# Design review: a minibinder against an archaeal DUF134 domain-containing protein

Target sequence: MRRRRRGRRGRLPIQPKIREEPETKKLVPEPIQDETVILLEAAEFEAMRLVDFEGMYQEEAGGQMGVSRGTIWRLLQSGRIKVIKSILEGRPLLLKSDE

Starting minibinder: GDDDDDDDDDDDEEEKEENKEFNELYEELKPEFKELFDKMDEIIAKIIFRTVFTLAARQAKKNGESYEKARETFKEILKKAFGLSSSSS

Predicted complex (target, then binder):
């Protein structure tokens, strides 16, 4: 029993299973002013979820996602801009699944 | 952990302070926006809150304006962004 093979299926804290956001995969502004979709990458959304929603520091979020703190910072900048552009330009925001 | 941050720390330390200020403000405002959180995914709403807060705080810092002014601008933008212009008059 070298490794407690626990079948304890619960939530796995860090997995590319971002498909847990089942209901909201697309945010559609009203009114739509430009039908050109803005693609929010799964990693961008996950970084924002960990930092902006859960309140983690960037170092901790990097540990959970397996990337450096600097990568988290870039993901946050990119994702935050996309959210703002969706609002300002009236463009749908699509949360891209990682499969 | 006090050591940690001297590597280029100006950015990290200011981010930590902004995180604290945002979290305190968010908890203070959360009851006022409770109906919004019932209508919209809280994750998305909080992300928008944070983004608008960061912009307002940066603008205030750049202009030398008080935190209270930034706070009022932040709340007004949020109400417009969520369609709550008359909110619960």
């Amino acid at each position: 029993m070298r490794r407690r093979r626990r079948g304890r299926r619960g939530r796995l804290p860090i997995q590319p299973k971002i498909r847990e956001e089942p209901e909201t995969k697309k945010l559609v502004p009203e009114p739509i002013q430009d039908e050109t979709v803005i693609l929010l990458e799964a990693a961008e959304f996950e970084a924002m979820r960990l930092v902006d929603f859960e309140g983690m520091y960037q170092e901790e979020a990097g540990g959970q996602m397996g990337v450096s703190r600097g990568t988290i910072w870039r993901l946050l900048q990119s994702g935050r801009i996309k959210v703002i552009k969706s609002i300002l330009e009236g463009r749908p925001l699509l949360l891209k699944s990682d499969e | 952990g006090d050591d940690d941050d001297d590597d280029d720390d100006d950015d990290d330390e200011e981010e930590k302070e902004e995180n604290k200020e945002f979290n305190e403000l968010y908890e203070e405002l959360k009851p006022e926006f409770k109906e919004l959180f019932d209508k919209m995914d809280e994750i998305i709403a909080k992300i928008i809150f944070r983004t608008v807060f960061t912009l307002a705080a940066r603008q205030a810092k750049k202009n030398g304006e008080s935190y209270e002014k930034a706070r009022e601008t932040f709340k007004e933008i949020l109400k417009k962004a969520f369609g709550l212009s008359s909110s619960s008059s």

All structures here are modeled, and every statement about binding is a prediction drawn from those models, not a measurement.

## Binder helix 2 and the strand

The first design, D12S/I43V/I44V/I47L, is predicted to bind worse than the starting sequence. Originally, binder D12 forms a salt bridge with target R69, while the three isoleucines of helix 2 cover target L27, F45, M48, R49 and F53. The variant cannot be placed reliably. Losing the charge or thinning the hydrophobic face could each be responsible.

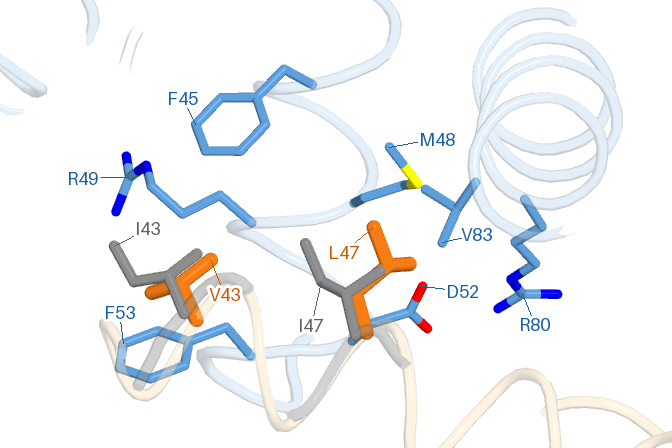
Binder I47L and I43V laid onto the earlier pose, with old side chains gray, new ones orange and target residues, including F45, M48 and F53, blue. In every panel, a dashed line is a polar contact in that particular model; the text goes by what most predictions agree on, which may be fewer bonds.

L84F is predicted to be tolerated, without gain. Neither leucine nor phenylalanine at this strand position keeps a steady hold on the target, although binder M40 picks up target L27. Only improvements are carried forward, so the starting design remains the parent sequence.

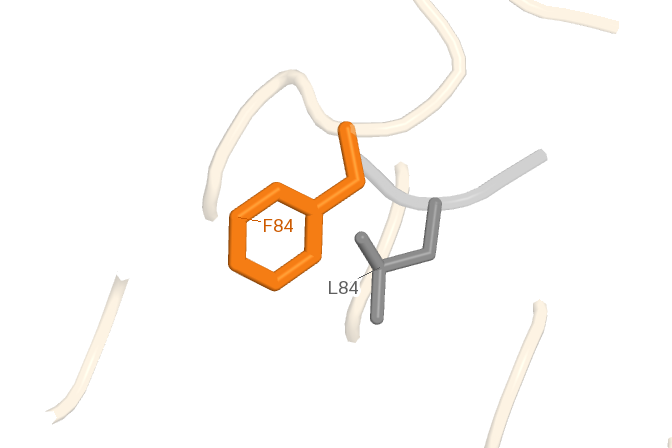
Binder L84F, with no target residue near enough to draw.

E42P is predicted to be harmless but no help. Binder E42 rests against target F53, which the proline only grazes. Elsewhere, binder I44 reaches target L95 and binder E15 loses its hydrogen bond to target Q58. Proline often disturbs helices, yet no net cost appears here.

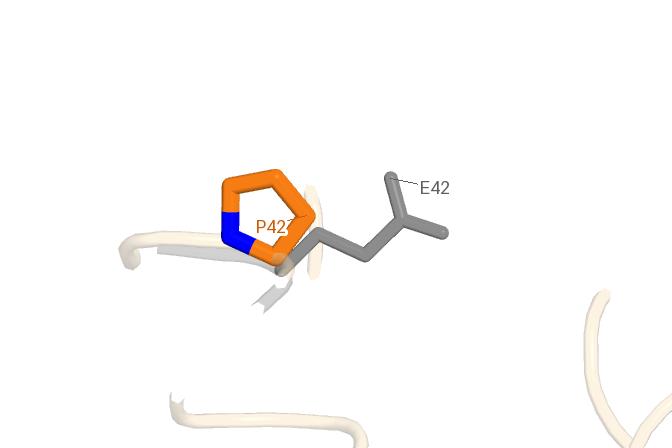
Binder E42P, with the old binder laid onto the new pose and no target residue in drawing range.

With S86P, predicted binding is essentially unchanged. The binder shifts on the target, but neither serine nor proline makes a lasting contact from this strand position.

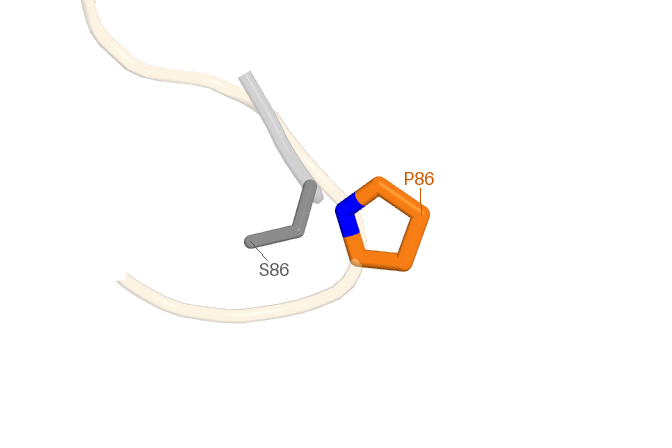
Binder S86P, with the old binder overlaid on the new pose and no target residue close enough to show.

## Around target R80, I84 and E30

T51L is predicted to be tolerated, leaving the parent sequence as it is. Binder T51 lies against target R80 and I84. The leucine variant has no dependable pose, so it is unclear how the larger side chain is accommodated.

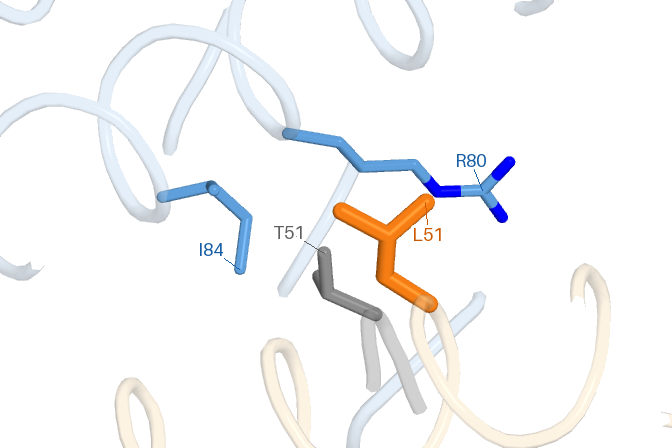
Binder T51L beside target R80 and I84.

D11K/T51S/G83K/S85K is expected to be a much stronger binder and becomes the parent sequence. The pose shifts, and previously unengaged positions form backbone-to-backbone hydrogen bonds: binder K83 with target E30, and binder K85 with target V28. The K85 side chain also makes a salt bridge with E30. Binder S51 adds target V83 to the threonine's contacts, and binder K11 gains a backbone hydrogen bond to target R69. Binder E15 gives up its salt bridge with target R80 and bonds to the backbone of target Q58. Pairing with the target's strand plausibly explains much of the gain, though no replacement is tested alone.

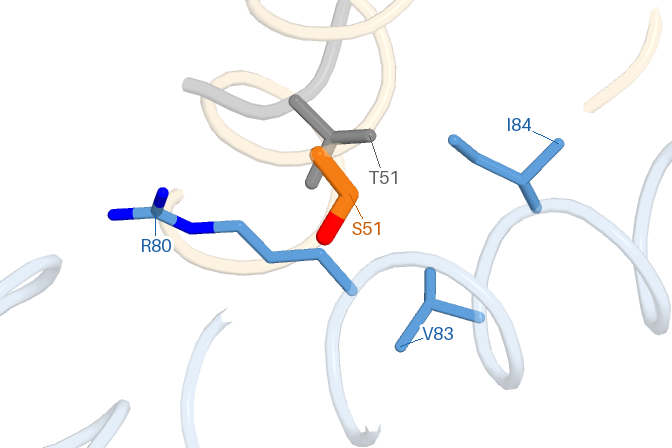
Binder T51S with target R80, V83 and I84.

E15D/I44P/K46M/L84A is predicted to be severely damaging. In the parent sequence, binder E15 engages target Y57, Q58 and R69, and binder I44 covers target L27 and F45. Binder K46 and L84 lean on target F53 and P29, respectively. No reliable pose emerges for the variant. A proline within the contact face of helix 2 is a natural suspect, but the other replacements also alter contacting side chains.

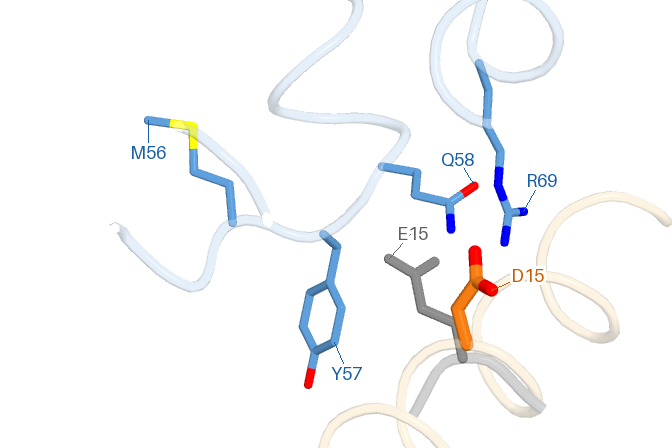
Binder E15D laid onto the earlier pose, near target M56, Y57, Q58 and R69.

R50K/L84Y is expected to be a weaker binder. Lysine keeps binder R50's salt bridge with target D52 but no longer lies against target R80, whose like charge stays close. Binder L84 touches target P29, whereas tyrosine also reaches target L27, V28 and I87 and hydrogen bonds to target S86 and the I87 backbone. These added contacts do not explain the decline; the loss of arginine or the cost of fitting a ring may outweigh them.

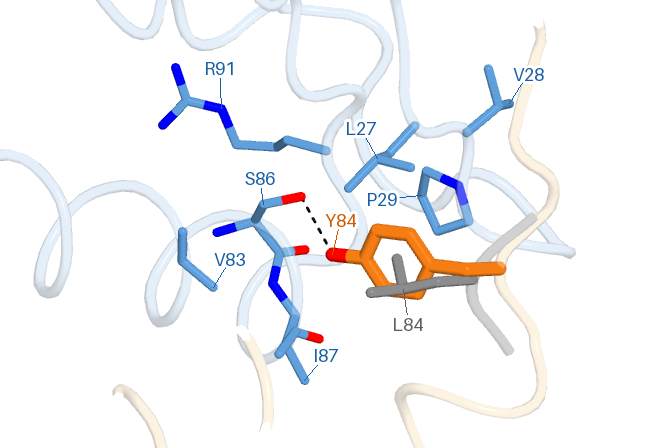
Binder L84Y among target L27, V28, P29, S86 and I87.

## The target helix from R80 to L88

L55F/S89T is predicted to be advantageous, and both replacements enter the parent sequence. Binder L55 contacts target I84, and phenylalanine extends that contact to target L88. Binder residue 89 only brushes target K25 as serine, and K25 and K26 as threonine. Fuller coverage of the hydrophobic helix surface seems the likelier cause, although the replacements are not separated.

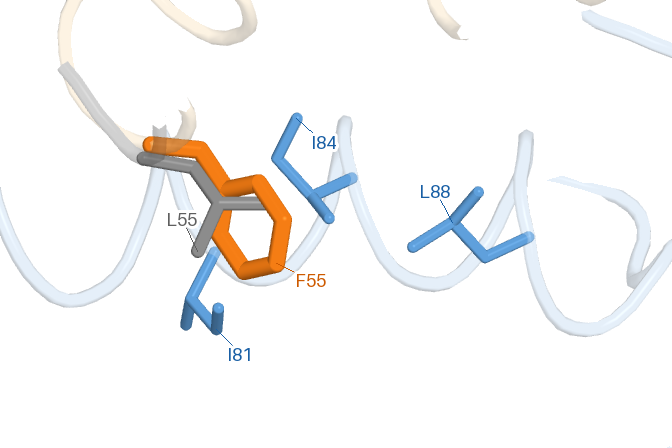
Binder L55F beside target I81, I84 and L88.

D8Q/E42Q/S51Q/K83R is predicted to bind far worse. Binder Q51 gains a hydrogen bond to target D52 but loses the serine's contact with target I84, as does the neighboring binder V52. Binder Q42 loosens from target F53. Binder residue 8 still only skims target R69, and residue 83 keeps its backbone bond to target E30. The longer polar side chain at 51 may unsettle packing that a new hydrogen bond cannot replace.

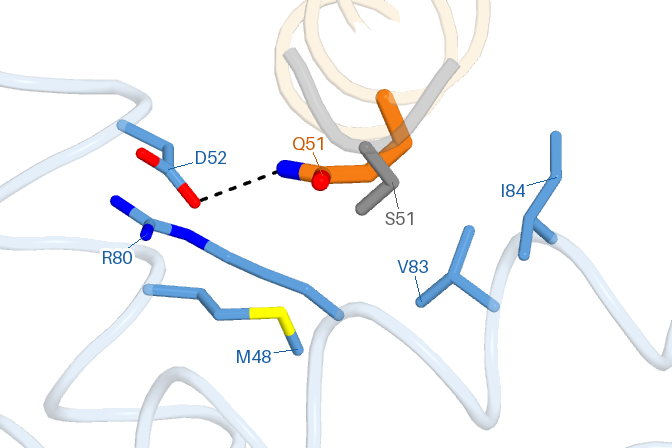
Binder S51Q with target M48, D52, R80, V83 and I84.

## Binder helix 1 and the target strand

D8L/E15N/V52L/K85H is predicted to be very harmful. Binder L8 moves from grazing target R69 to resting on R69 and G70, and binder L52 adds target I87 to I84. Binder H85 retains the backbone bond to target V28, but a hydrogen bond replaces the salt bridge with target E30. Binder N15 loses the glutamate's hold on target Y57, Q58 and R69. The polar losses may outweigh the added packing.

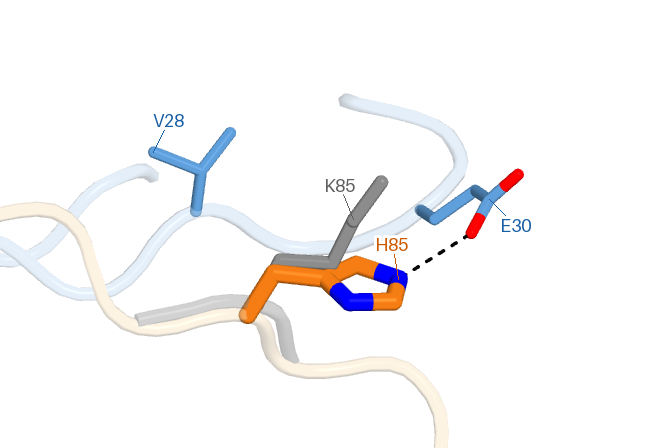
Binder K85H next to target V28 and E30.

S86P, now made in the current parent sequence, is predicted to be helpful and is kept. Like serine, the proline only skims target T24, K26 and L27. Its neighbors gain, however: binder L84 reaches target L27, and binder S87 settles against target K26. Proline restricts the backbone and may steady an already paired strand. That would fit its lack of effect earlier, before this segment was engaged.

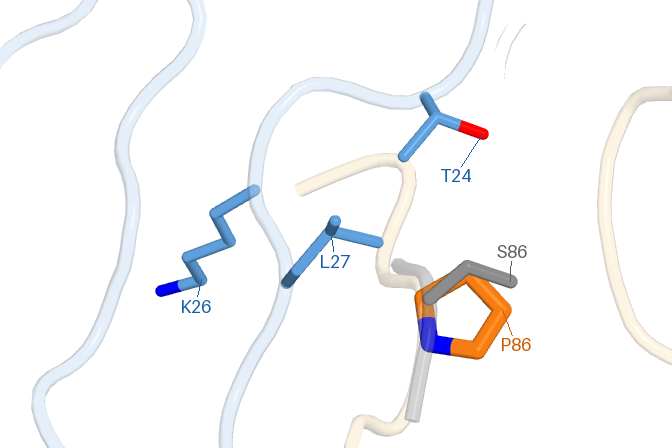
Binder S86P near target T24, K26 and L27.

R50M/F55Y/L84M/K85R is predicted to bind worse. Binder M50 stays against target D52 and R80 but cannot form the arginine's salt bridge with D52, and binder S51 loses target I84. Binder Y55 keeps target I84 and L88, binder M84 adds target V28, and binder R85 forms a salt bridge with target E30. Losing the D52 pairing is a plausible cost, even though methionine removes a like charge beside R80.

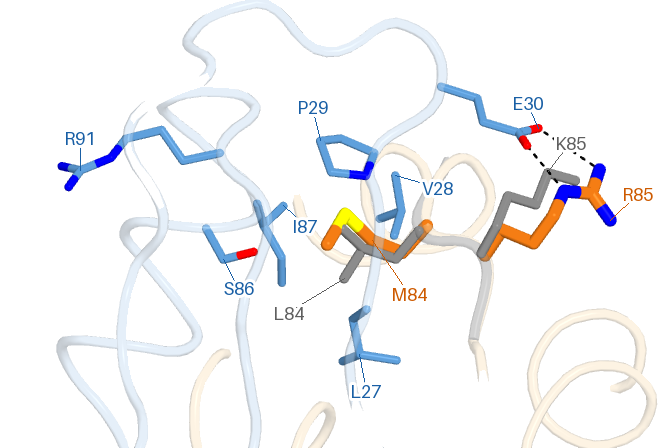
Binder L84M and K85R with target L27, V28, P29, E30 and I87.

The model predicts N19H/F22Y/I47L/L84F to be damaging. Binder H19 draws closer to target Y57 and bonds to the backbone of target G55, while binder Y22 loses a faint contact with target D52. Binder L47 meets target F45 and M48, as isoleucine does. Binder F84 spreads beyond target L27 and P29 to V28, S86 and I87, and binder K80 replaces A81 against that isoleucine. The contacts offer no clear cause, though side-chain shape at 47 or 84 may matter.

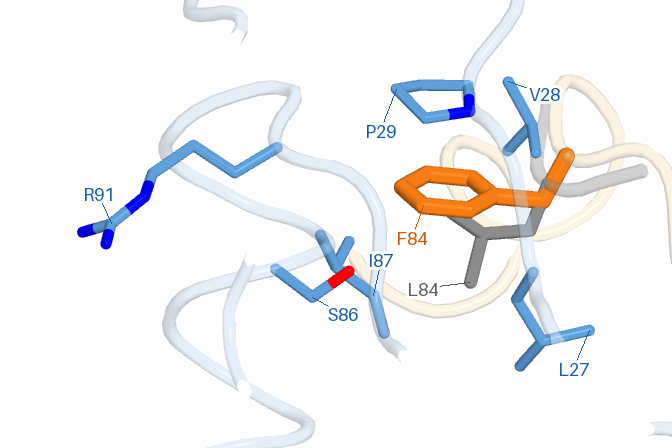
Binder L84F among target L27, V28, P29, S86 and I87.

## The binder's ends and its central helix

D3E is predicted to be harmless, with no benefit. This position in the binder's N-terminal loop makes no stable target contact with either acidic side chain, so the extra length has nothing evident to act on.

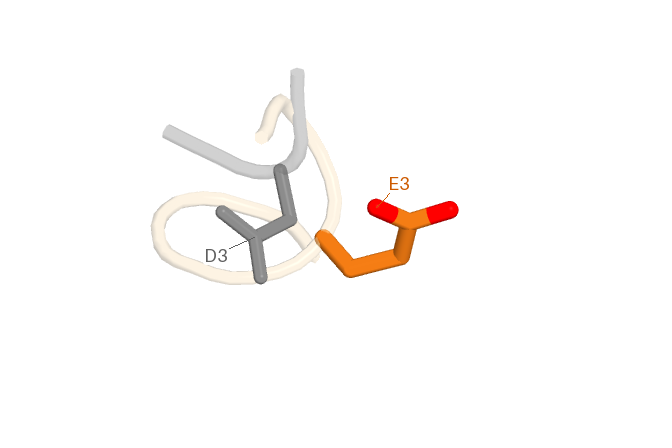
Binder D3E, with no target residue close enough to draw.

S87I is predicted to be tolerated and is not carried forward. Both side chains rest on target K26, and the backbone hydrogen bonds to target K25 and K26 persist. The position appears to work mainly through its backbone.

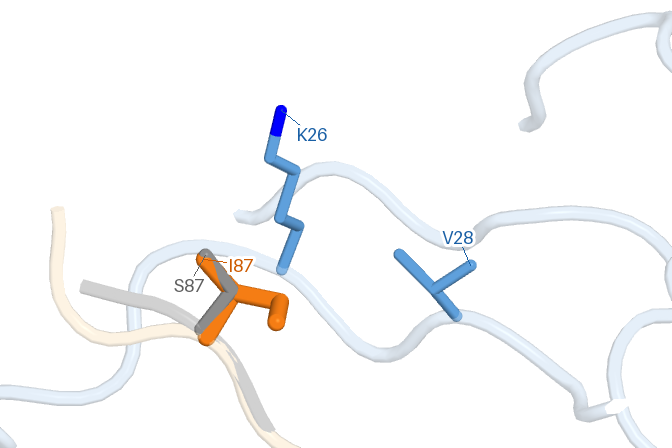
Binder S87I beside target K26 and V28.

E15D/I48L/S51R/I77V is expected to be a much weaker binder. Binder R51 forms a salt bridge with target D52, but brings positive charge beside target R80 and leaves target I84. Binder V52 also loses I84, and binder R58 loses its hydrogen bond to target Q77. Binder D15 trades packing on target Y57 and Q58 for polar bonds to the Q58 and R80 side chains. Binder L48 sits more firmly on target L27 and I87, and binder V77 still meets target L88. The retreat from I84 echoes the design containing S51Q, suggesting that long polar residues fit poorly here.

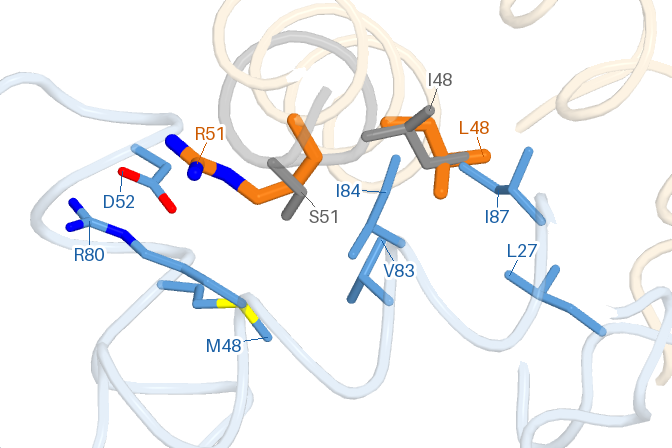
Binder S51R and I48L with target L27, D52, R80, I84 and I87.

## What the target wants from a binder

The best design overall carries D11K/T51S/L55F/G83K/S85K/S86P/S89T and is predicted to bind far better than the start.

Its sequence: GDDDDDDDDDKDEEEKEENKEFNELYEELKPEFKELFDKMDEIIAKIIFRSVFTFAARQAKKNGESYEKARETFKEILKKAFKLKPSST

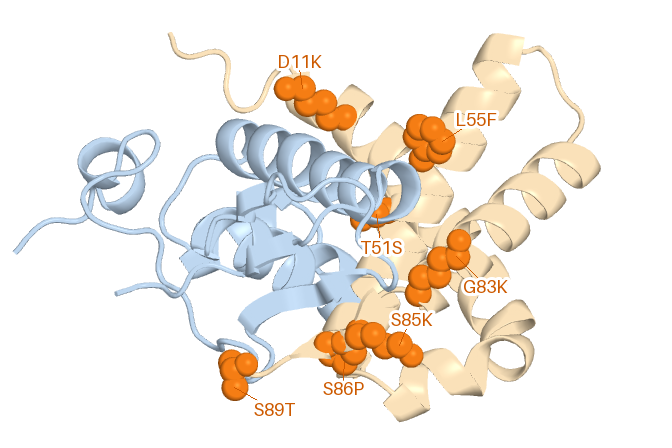
The whole final complex, with the target pale blue, the binder pale orange and side chains that differ from the start as orange spheres.

The predictions favor a hydrophobic helix face combined with a paired strand. Binder I43, I44 and I47 cover the patch around target F45, while binder V52, F55, I77 and A81 cover target I84, I87 and L88. Binder residues 83, 85 and 87 bond through their backbones along target K25 to E30. That segment does best with leucine at 84, lysine at 85 and proline at 86, the only replacement predicted to help on its own.

Among the binder's polar positions, the predictions favor glutamate at 15 against target Y57 and Q58, arginine at 50 opposite target D52, and a small serine at 51. They disfavor designs with long polar residues at binder 51, larger residues at 84 once the strand is paired, replacements of E15 or R50, or changes to I43, I44 and I47. These cautions all come from combined replacements, so individual blame is uncertain. Several such designs add contacts yet are predicted to bind worse, which argues for preserving the existing packing and charge pairs before reaching for more.